Swapping side chains in a nanobody against a putative quinol monooxygenase

The starting design was a 126-residue nanobody that lay with its CDR3 loop along a strand of its target, a putative quinol monooxygenase from Acinetobacter, while CDR1 and CDR2 reached toward nearby helices. All structures here were modelled, and all binding outcomes were predicted from them rather than measured.

Target sequence: MNNIYIIATMHFLDVNKDELHRELSSIVELSRAESGNIRYDLHQDQLNKNSFVFYEVWEDETTLNTHKTSQHFQDFFAFVNKHATDVTIKNLSLFEL

Starting nanobody: QVQLVESGGGLVQAGDSLRLSCAASGRLGVIYAMGWFRQALGKEREFVAVILSIGDRTYYTDSVKGRFTISRDNAKNTVYLQMNSLKPEDTAVYYCARSDEYHLRLEKIIASMEYWGQGTQVTVSS

The two are predicted to dock like this:
């Protein structure tokens, strides 16, 4: 079984901070409730307070695809598309030593 | 393994239209961008158009804006390039490319293109 590891970085500008925090809370909460989600951690950059990093672990490609087609993902990404100035999403491999 | 298969190239006259297709196969759950690049004889390969898999965001090189349209069929993991009002300067081999990274900025999208098709020839005669 090969878990899927994702890191997503998002930078926001000119957005109401309370609205941003509500949107971030909502996507974290709803994503963690998905049956295939192993980890869904949100971090804020210590120096740039409008920059956030998601670290995600999903059971497999099927559960990740279910996440990406979910209503909460689509709603969140509509918000991101409106307010983010930069977004990067990368797939990671677990580096085993 | 990832495969990209282009089709739709050919020989046409100036002012004509062509539609290119590119179908992606292999690991499908991680595709974040698909696009088109072209290489004319004796020139470097250049960016033409790209579409992101999340949202409606598209990017075009200046010389094709208003004439070319990139689109995507999510159900088939296929990207299309509708090329209208073709000019002799559009003559090139057109390559489909795919990125498994999502980026919002074009320079990063271009730099992240990892998988490439074999190319399809488009020839526009005057």
């Amino acid at each position: 079984m090969n878990n899927i590891y994702i890191i997503a970085t998002m930078h926001f500008l000119d957005v109401n901070k309370d609205e941003l925090h509500r949107e971030l809370s909502s996507i974290v909460e709803l994503s963690r409730a998905e049956s295939g989600n192993i980890r869904y951690d949100l971090h804020q950059d210590q120096l740039n307070k409008n920059s956030f990093v998601f670290y995600e672990v999903w059971e497999d490609e099927t559960t990740l695809n279910t996440h990406k087609t979910s209503q909460h993902f689509q709603d969140f990404f509509a918000f991101v598309n409106k307010h983010a100035t930069d977004v990067t999403i990368k797939n990671l491999s677990l580096f085993e030593l | 393994q990832v495969q990209l298969v282009e089709s739709g190239g050919g020989l046409v006259q100036a002012g004509d239209s062509l539609r290119l297709s590119c179908a992606a196969s292999g690991r499908l759950g991680v595709i974040y961008a698909m696009g088109w690049f072209r290489q004319a004889l004796g020139k470097e390969r250049e960016f033409v158009a790209v579409i992101l898999s999340i949202g409606d965001r598209t990017y075009y090189t200046d010389s094709v804006k208003g004439r070319f349209t990139i689109s995507r069929d999510n159900a088939k993991n296929t990207v299309y390039l509708q090329m209208n009002s073709l000019k002799p300067e559009d003559t090139a081999v057109y390559y489909c490319a795919r990125s498994d990274e999502y980026h919002l900025r074009l320079e990063k999208i271009i730099a992240s293109m990892e998988y490439w098709g074999q190319g399809t020839q488009v020839t526009v005669s005057s």

Residues are numbered sequentially along each chain, not by an antibody scheme. In CDR3, Tyr102 and Leu104 made backbone hydrogen bonds with the backbone of target Ile89 and Val87, His103 hydrogen-bonded to target Thr88, and Lys108 formed a salt bridge with target Asp86. Ile54 in CDR2 rested on target Phe73 and Phe77, while Val30 and Tyr32 in CDR1 touched target Asn91 and Ile89, respectively.

The first round tried E101F, replacing a CDR3 glutamate that lay against target Lys90. The variant was predicted to bind far more weakly and was dropped. Phe101 still touched Lys90, while CDR1 rearranged: Val30 traded its packing against target Asn91 for Glu61, and Ile31 replaced Tyr32 on target Ile89 and gained a backbone hydrogen bond to Asn91. A bulky ring may be a poor neighbour for this lysine.

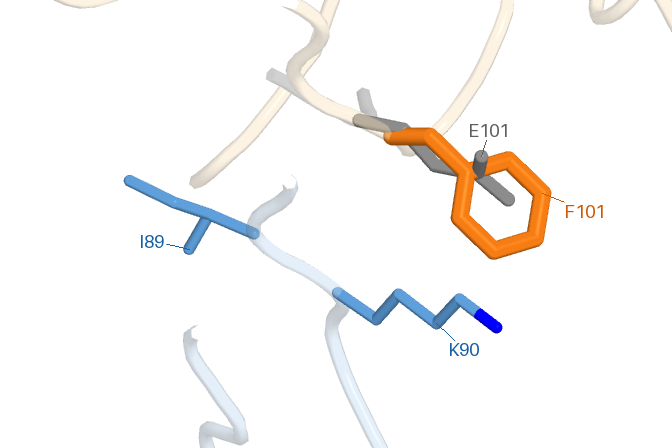
E101F beside target Ile89 and Lys90, with the old side chain in gray, the new one in orange and target residues in blue. In every panel, a dashed line is a polar contact in that particular model; the text counts only contacts that most of the models share.

Again from the starting design, S53D changed a CDR2 serine that had no stable contact with the target. The swap was computed to be favorable, making this the best design so far. Asp53 formed a salt bridge with Lys68 on a target helix. CDR1 shifted just as it had with E101F, so the new charge pair was a likelier source of the gain than the shift.

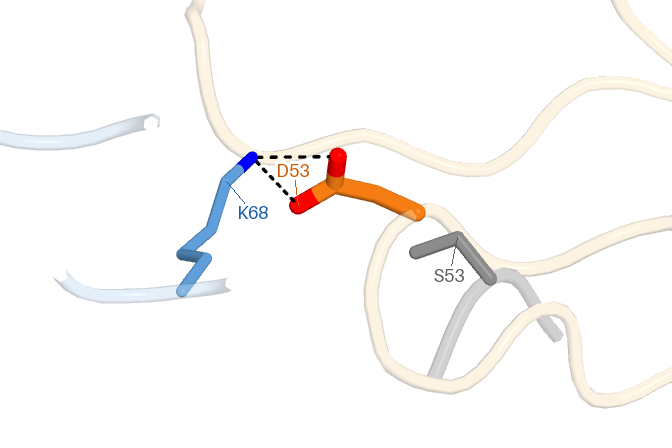
S53D with target Lys68.

With Asp53 in place, E107D shortened a CDR3 glutamate that made no lasting target contact. Predicted binding was about the same, and Glu107 stayed. The aspartate did not engage the target either, so there was presumably little to gain or lose.

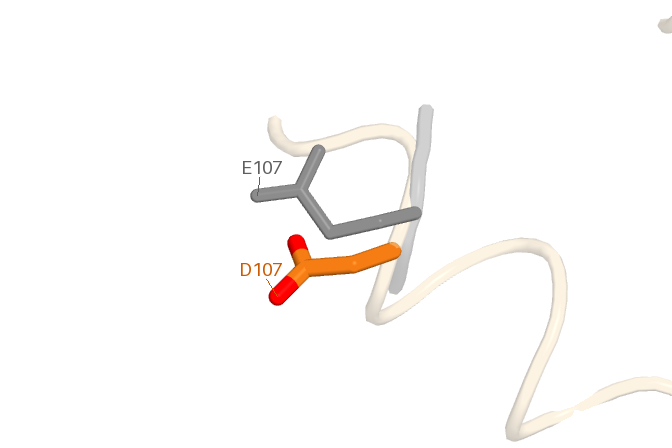
E107D, with no target residue near enough to draw.

Next, Y102L replaced the CDR3 tyrosine that nestled against target Phe77, Val87 and Ile89. The swap was computed to be roughly neutral and was not kept. Leu102 retained the backbone hydrogen bond and packing with Ile89 but lost the other two partners, and binder Leu104 slipped off target Asp86. A medium-sized hydrophobic side chain apparently covered enough of this nonpolar patch.

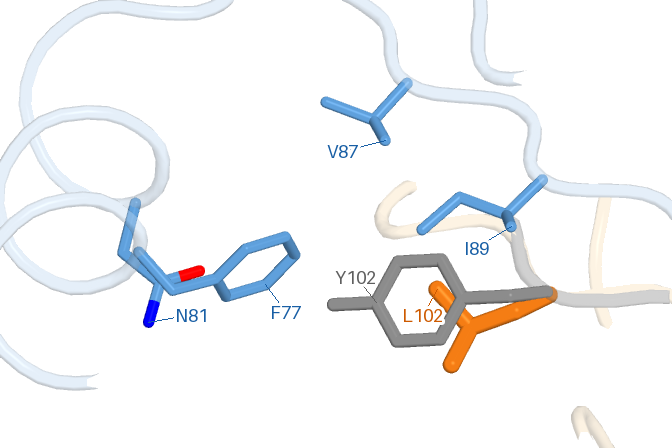
Y102L among target Phe77, Asn81, Val87 and Ile89.

E101V put a small, branched hydrocarbon in place of the binder glutamate touching target Lys90. The variant was predicted to bind about as tightly as the best design so far, which stood. Val101 also lay against Lys90, suggesting that a negative charge was not essential here.

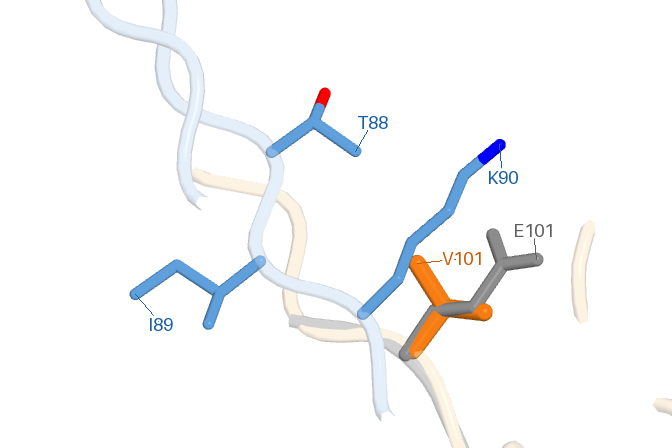
E101V beside target Thr88, Ile89 and Lys90.

At the same position, E101D kept the charge but shortened the side chain resting on target Lys90. This was computed to be unfavorable. Asp101 formed a salt bridge with the lysine in place of the packing contact. Contact with the lysine's hydrocarbon stem may have been worth more than a charge pair, which carries the cost of stripping water from both partners.

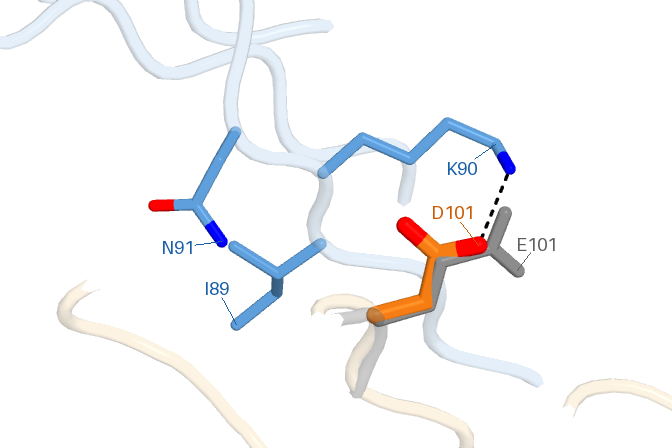
E101D beside target Ile89, Lys90 and Asn91.

In CDR1, V30I enlarged a valine that by now touched target Glu61 and Leu64 and made a backbone hydrogen bond to target Asn91. Predicted binding hardly changed, and the swap was set aside. Ile30 kept both packing partners, added target Asn65 and made its backbone hydrogen bond to target Lys68 instead. Simply reaching more of the helix seemed to bring no benefit.

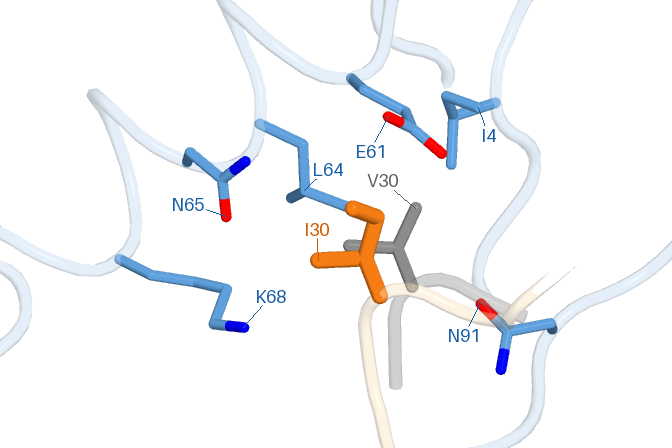
V30I with target Glu61, Leu64, Asn65, Lys68 and Asn91.

V30P then replaced that same valine, still lying on target Glu61 and Leu64, with proline. The variant was predicted to bind more tightly, and S53D+V30P became the best design so far. Pro30 fitted against target Ile4, Glu61, Leu64 and Asn91, with a backbone hydrogen bond to Lys68. Since isoleucine had also made that bond, the gain more probably came from the ring's fit between helix and strands, or from its stiffening of the loop.

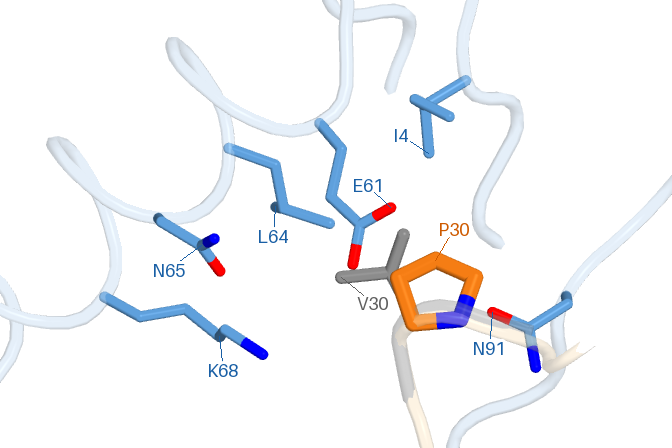
V30P with target Ile4, Glu61, Leu64, Lys68 and Asn91.

On this new background, D53N turned the binder aspartate paired with target Lys68 into a neutral amide of similar shape. The swap was computed to be unfavorable. Asn53 held no steady contact, and binder Pro30 lost target Glu61, Leu64 and Lys68, while binder Tyr32 settled onto target Ile89 and Asn91. The charge therefore seemed to matter, perhaps also for seating CDR1 against the helix.

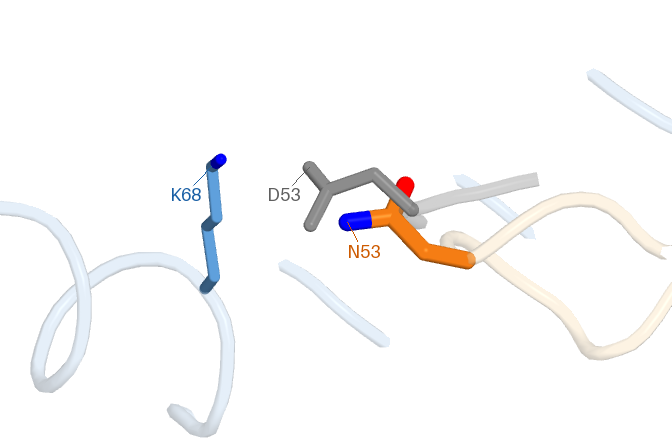
D53N with target Lys68.

D53E lengthened the binder's acidic partner for target Lys68 by one carbon. Predicted binding was essentially unchanged, so Asp53 remained. Glu53 made the same salt bridge, implying that charge counted for more than exact reach.

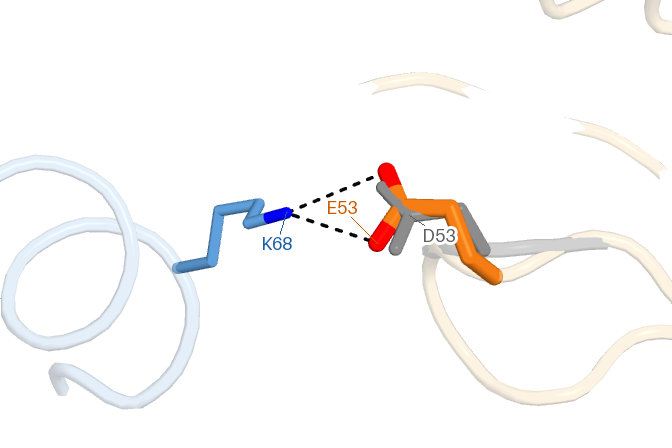
D53E with target Lys68.

D53W exchanged the aspartate facing target Lys68 for a large aromatic residue. This nanobody was predicted to bind far more weakly. Trp53 found no stable partner, and Pro30 and Tyr32 in CDR1 changed contacts as they had with asparagine. The missing salt bridge probably explained part of the drop, and bulk may have added to it, though the contacts did not distinguish the two variants.

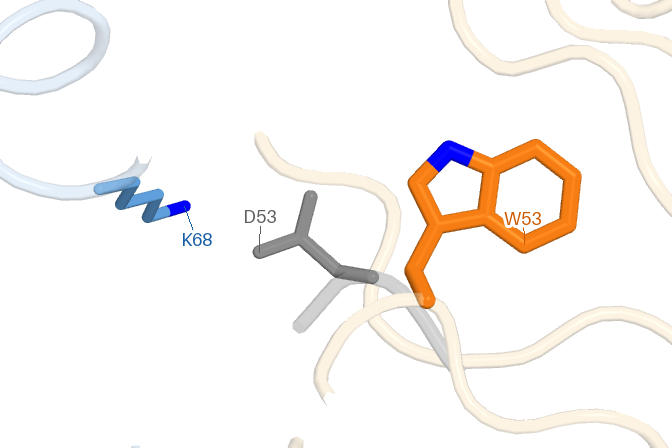
D53W with target Lys68.

Back in CDR3, Y102R put arginine where tyrosine met target Phe77, Val87 and Ile89. The swap was computed to be strongly unfavorable. The variant could not be placed reliably on the target, so its contacts were unknown. A plausible cause was the cost of pressing a charged group into a hydrophobic patch.

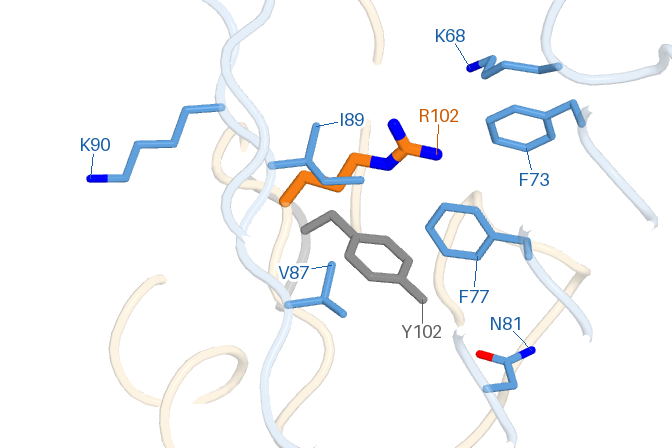
Y102R laid onto the earlier design's pose, with target residues including Phe73, Phe77, Val87 and Ile89.

Y102A trimmed the same tyrosine, with its contacts to target Phe77, Val87 and Ile89, to a methyl group. The variant was predicted to bind more weakly. Ala102 kept only the backbone hydrogen bond with Ile89, while binder Ile54 picked up a contact with Ile89 and binder Leu104 lost target Thr85. Given that leucine had been tolerated, the position appeared to need hydrophobic bulk, though not necessarily a ring.

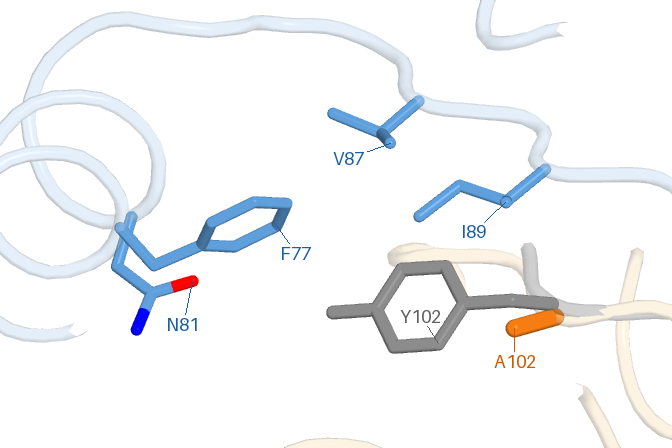
Y102A among target Phe77, Asn81, Val87 and Ile89.

One position along, H103I replaced the histidine that both leaned on and hydrogen-bonded to target Thr88. The computed effect was very unfavorable. Ile103 only grazed target Val87 and Thr88. Its side chain cannot form hydrogen bonds, and losing that bond along with the close fit was the likely cause.

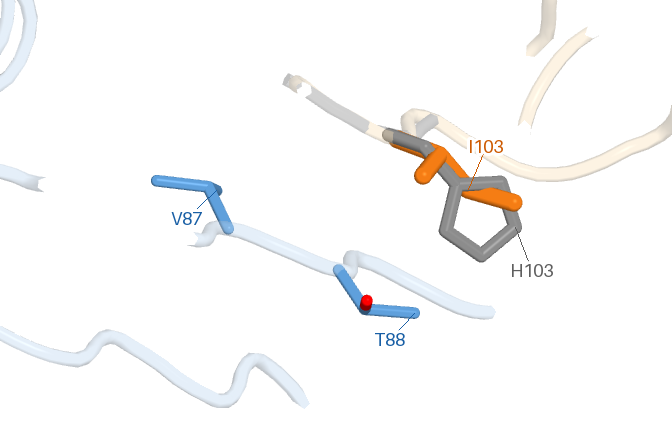
H103I beside target Val87 and Thr88.

In CDR2, R57Q changed an arginine that hydrogen-bonded to target Asn81. The swap was computed to be about neutral and was not carried forward. Gln57 also bonded to Asn81, so a polar group seemed sufficient without the positive charge.

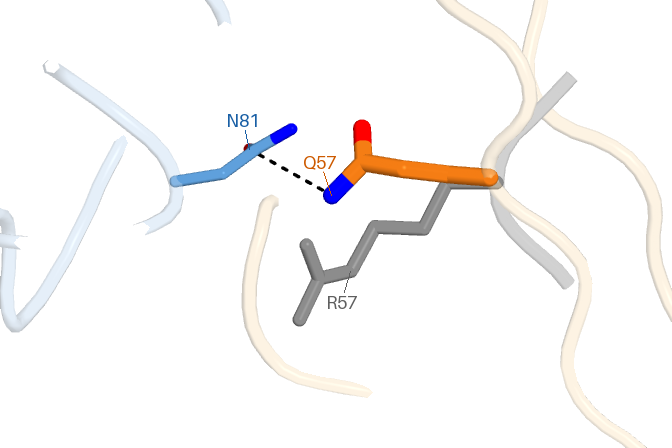
R57Q with target Asn81.

E101T placed threonine where the binder's glutamate lay against target Lys90. The variant was predicted to bind more weakly. Thr101 still touched Lys90, but binder Leu104 lost its contact with target Thr85. Threonine resembles the tolerated valine with a hydroxyl in place of one methyl, so it may have offered less nonpolar surface, although the contacts left the cause unclear.

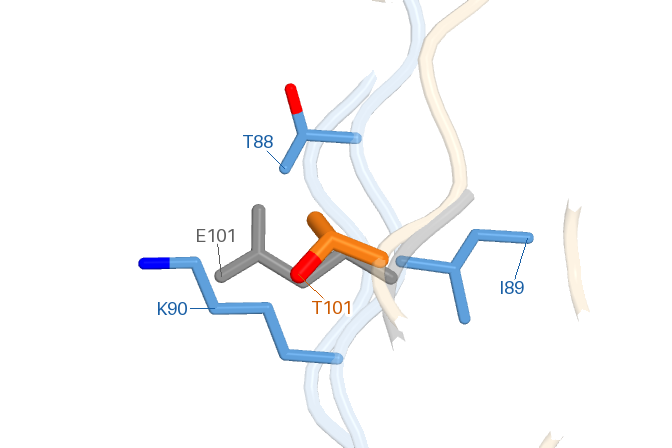
E101T beside target Thr88, Ile89 and Lys90.

The best design overall carried V30P+S53D. It was predicted to bind far more tightly than the starting nanobody, and its interface was modelled with confidence.

Final nanobody: QVQLVESGGGLVQAGDSLRLSCAASGRLGPIYAMGWFRQALGKEREFVAVILDIGDRTYYTDSVKGRFTISRDNAKNTVYLQMNSLKPEDTAVYYCARSDEYHLRLEKIIASMEYWGQGTQVTVSS

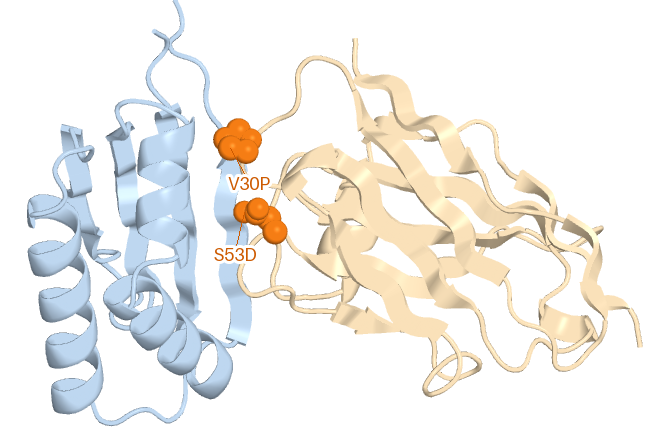
The whole final complex, with the target in pale blue, the nanobody in pale orange and its Pro30 and Asp53 side chains as orange spheres.

Against this target, the predictions favored a CDR3 paired with the strand from Thr85 to Asn91 through the backbones of binder residues 102 and 104. Binder position 102 needed a sizeable, largely hydrophobic side chain, tyrosine or leucine, and 103 did much better with histidine bonded to target Thr88 than with isoleucine. Position 101 accepted glutamate or valine against target Lys90. Binder Ile54 on the target's two phenylalanines, and binder Leu104, Arg105 and Lys108 around target Asp86, also belonged to the interface but were never varied.

Toward the target's helices, the predictions favored proline at binder position 30 and an acid of either length at 53 to pair with target Lys68, while arginine or glutamine at 57 served about equally against target Asn81. They argued against losing the charge at 53, placing arginine or alanine at 102, giving up the hydrogen-bonding histidine at 103, and using phenylalanine, threonine or even a salt-bridging aspartate at 101.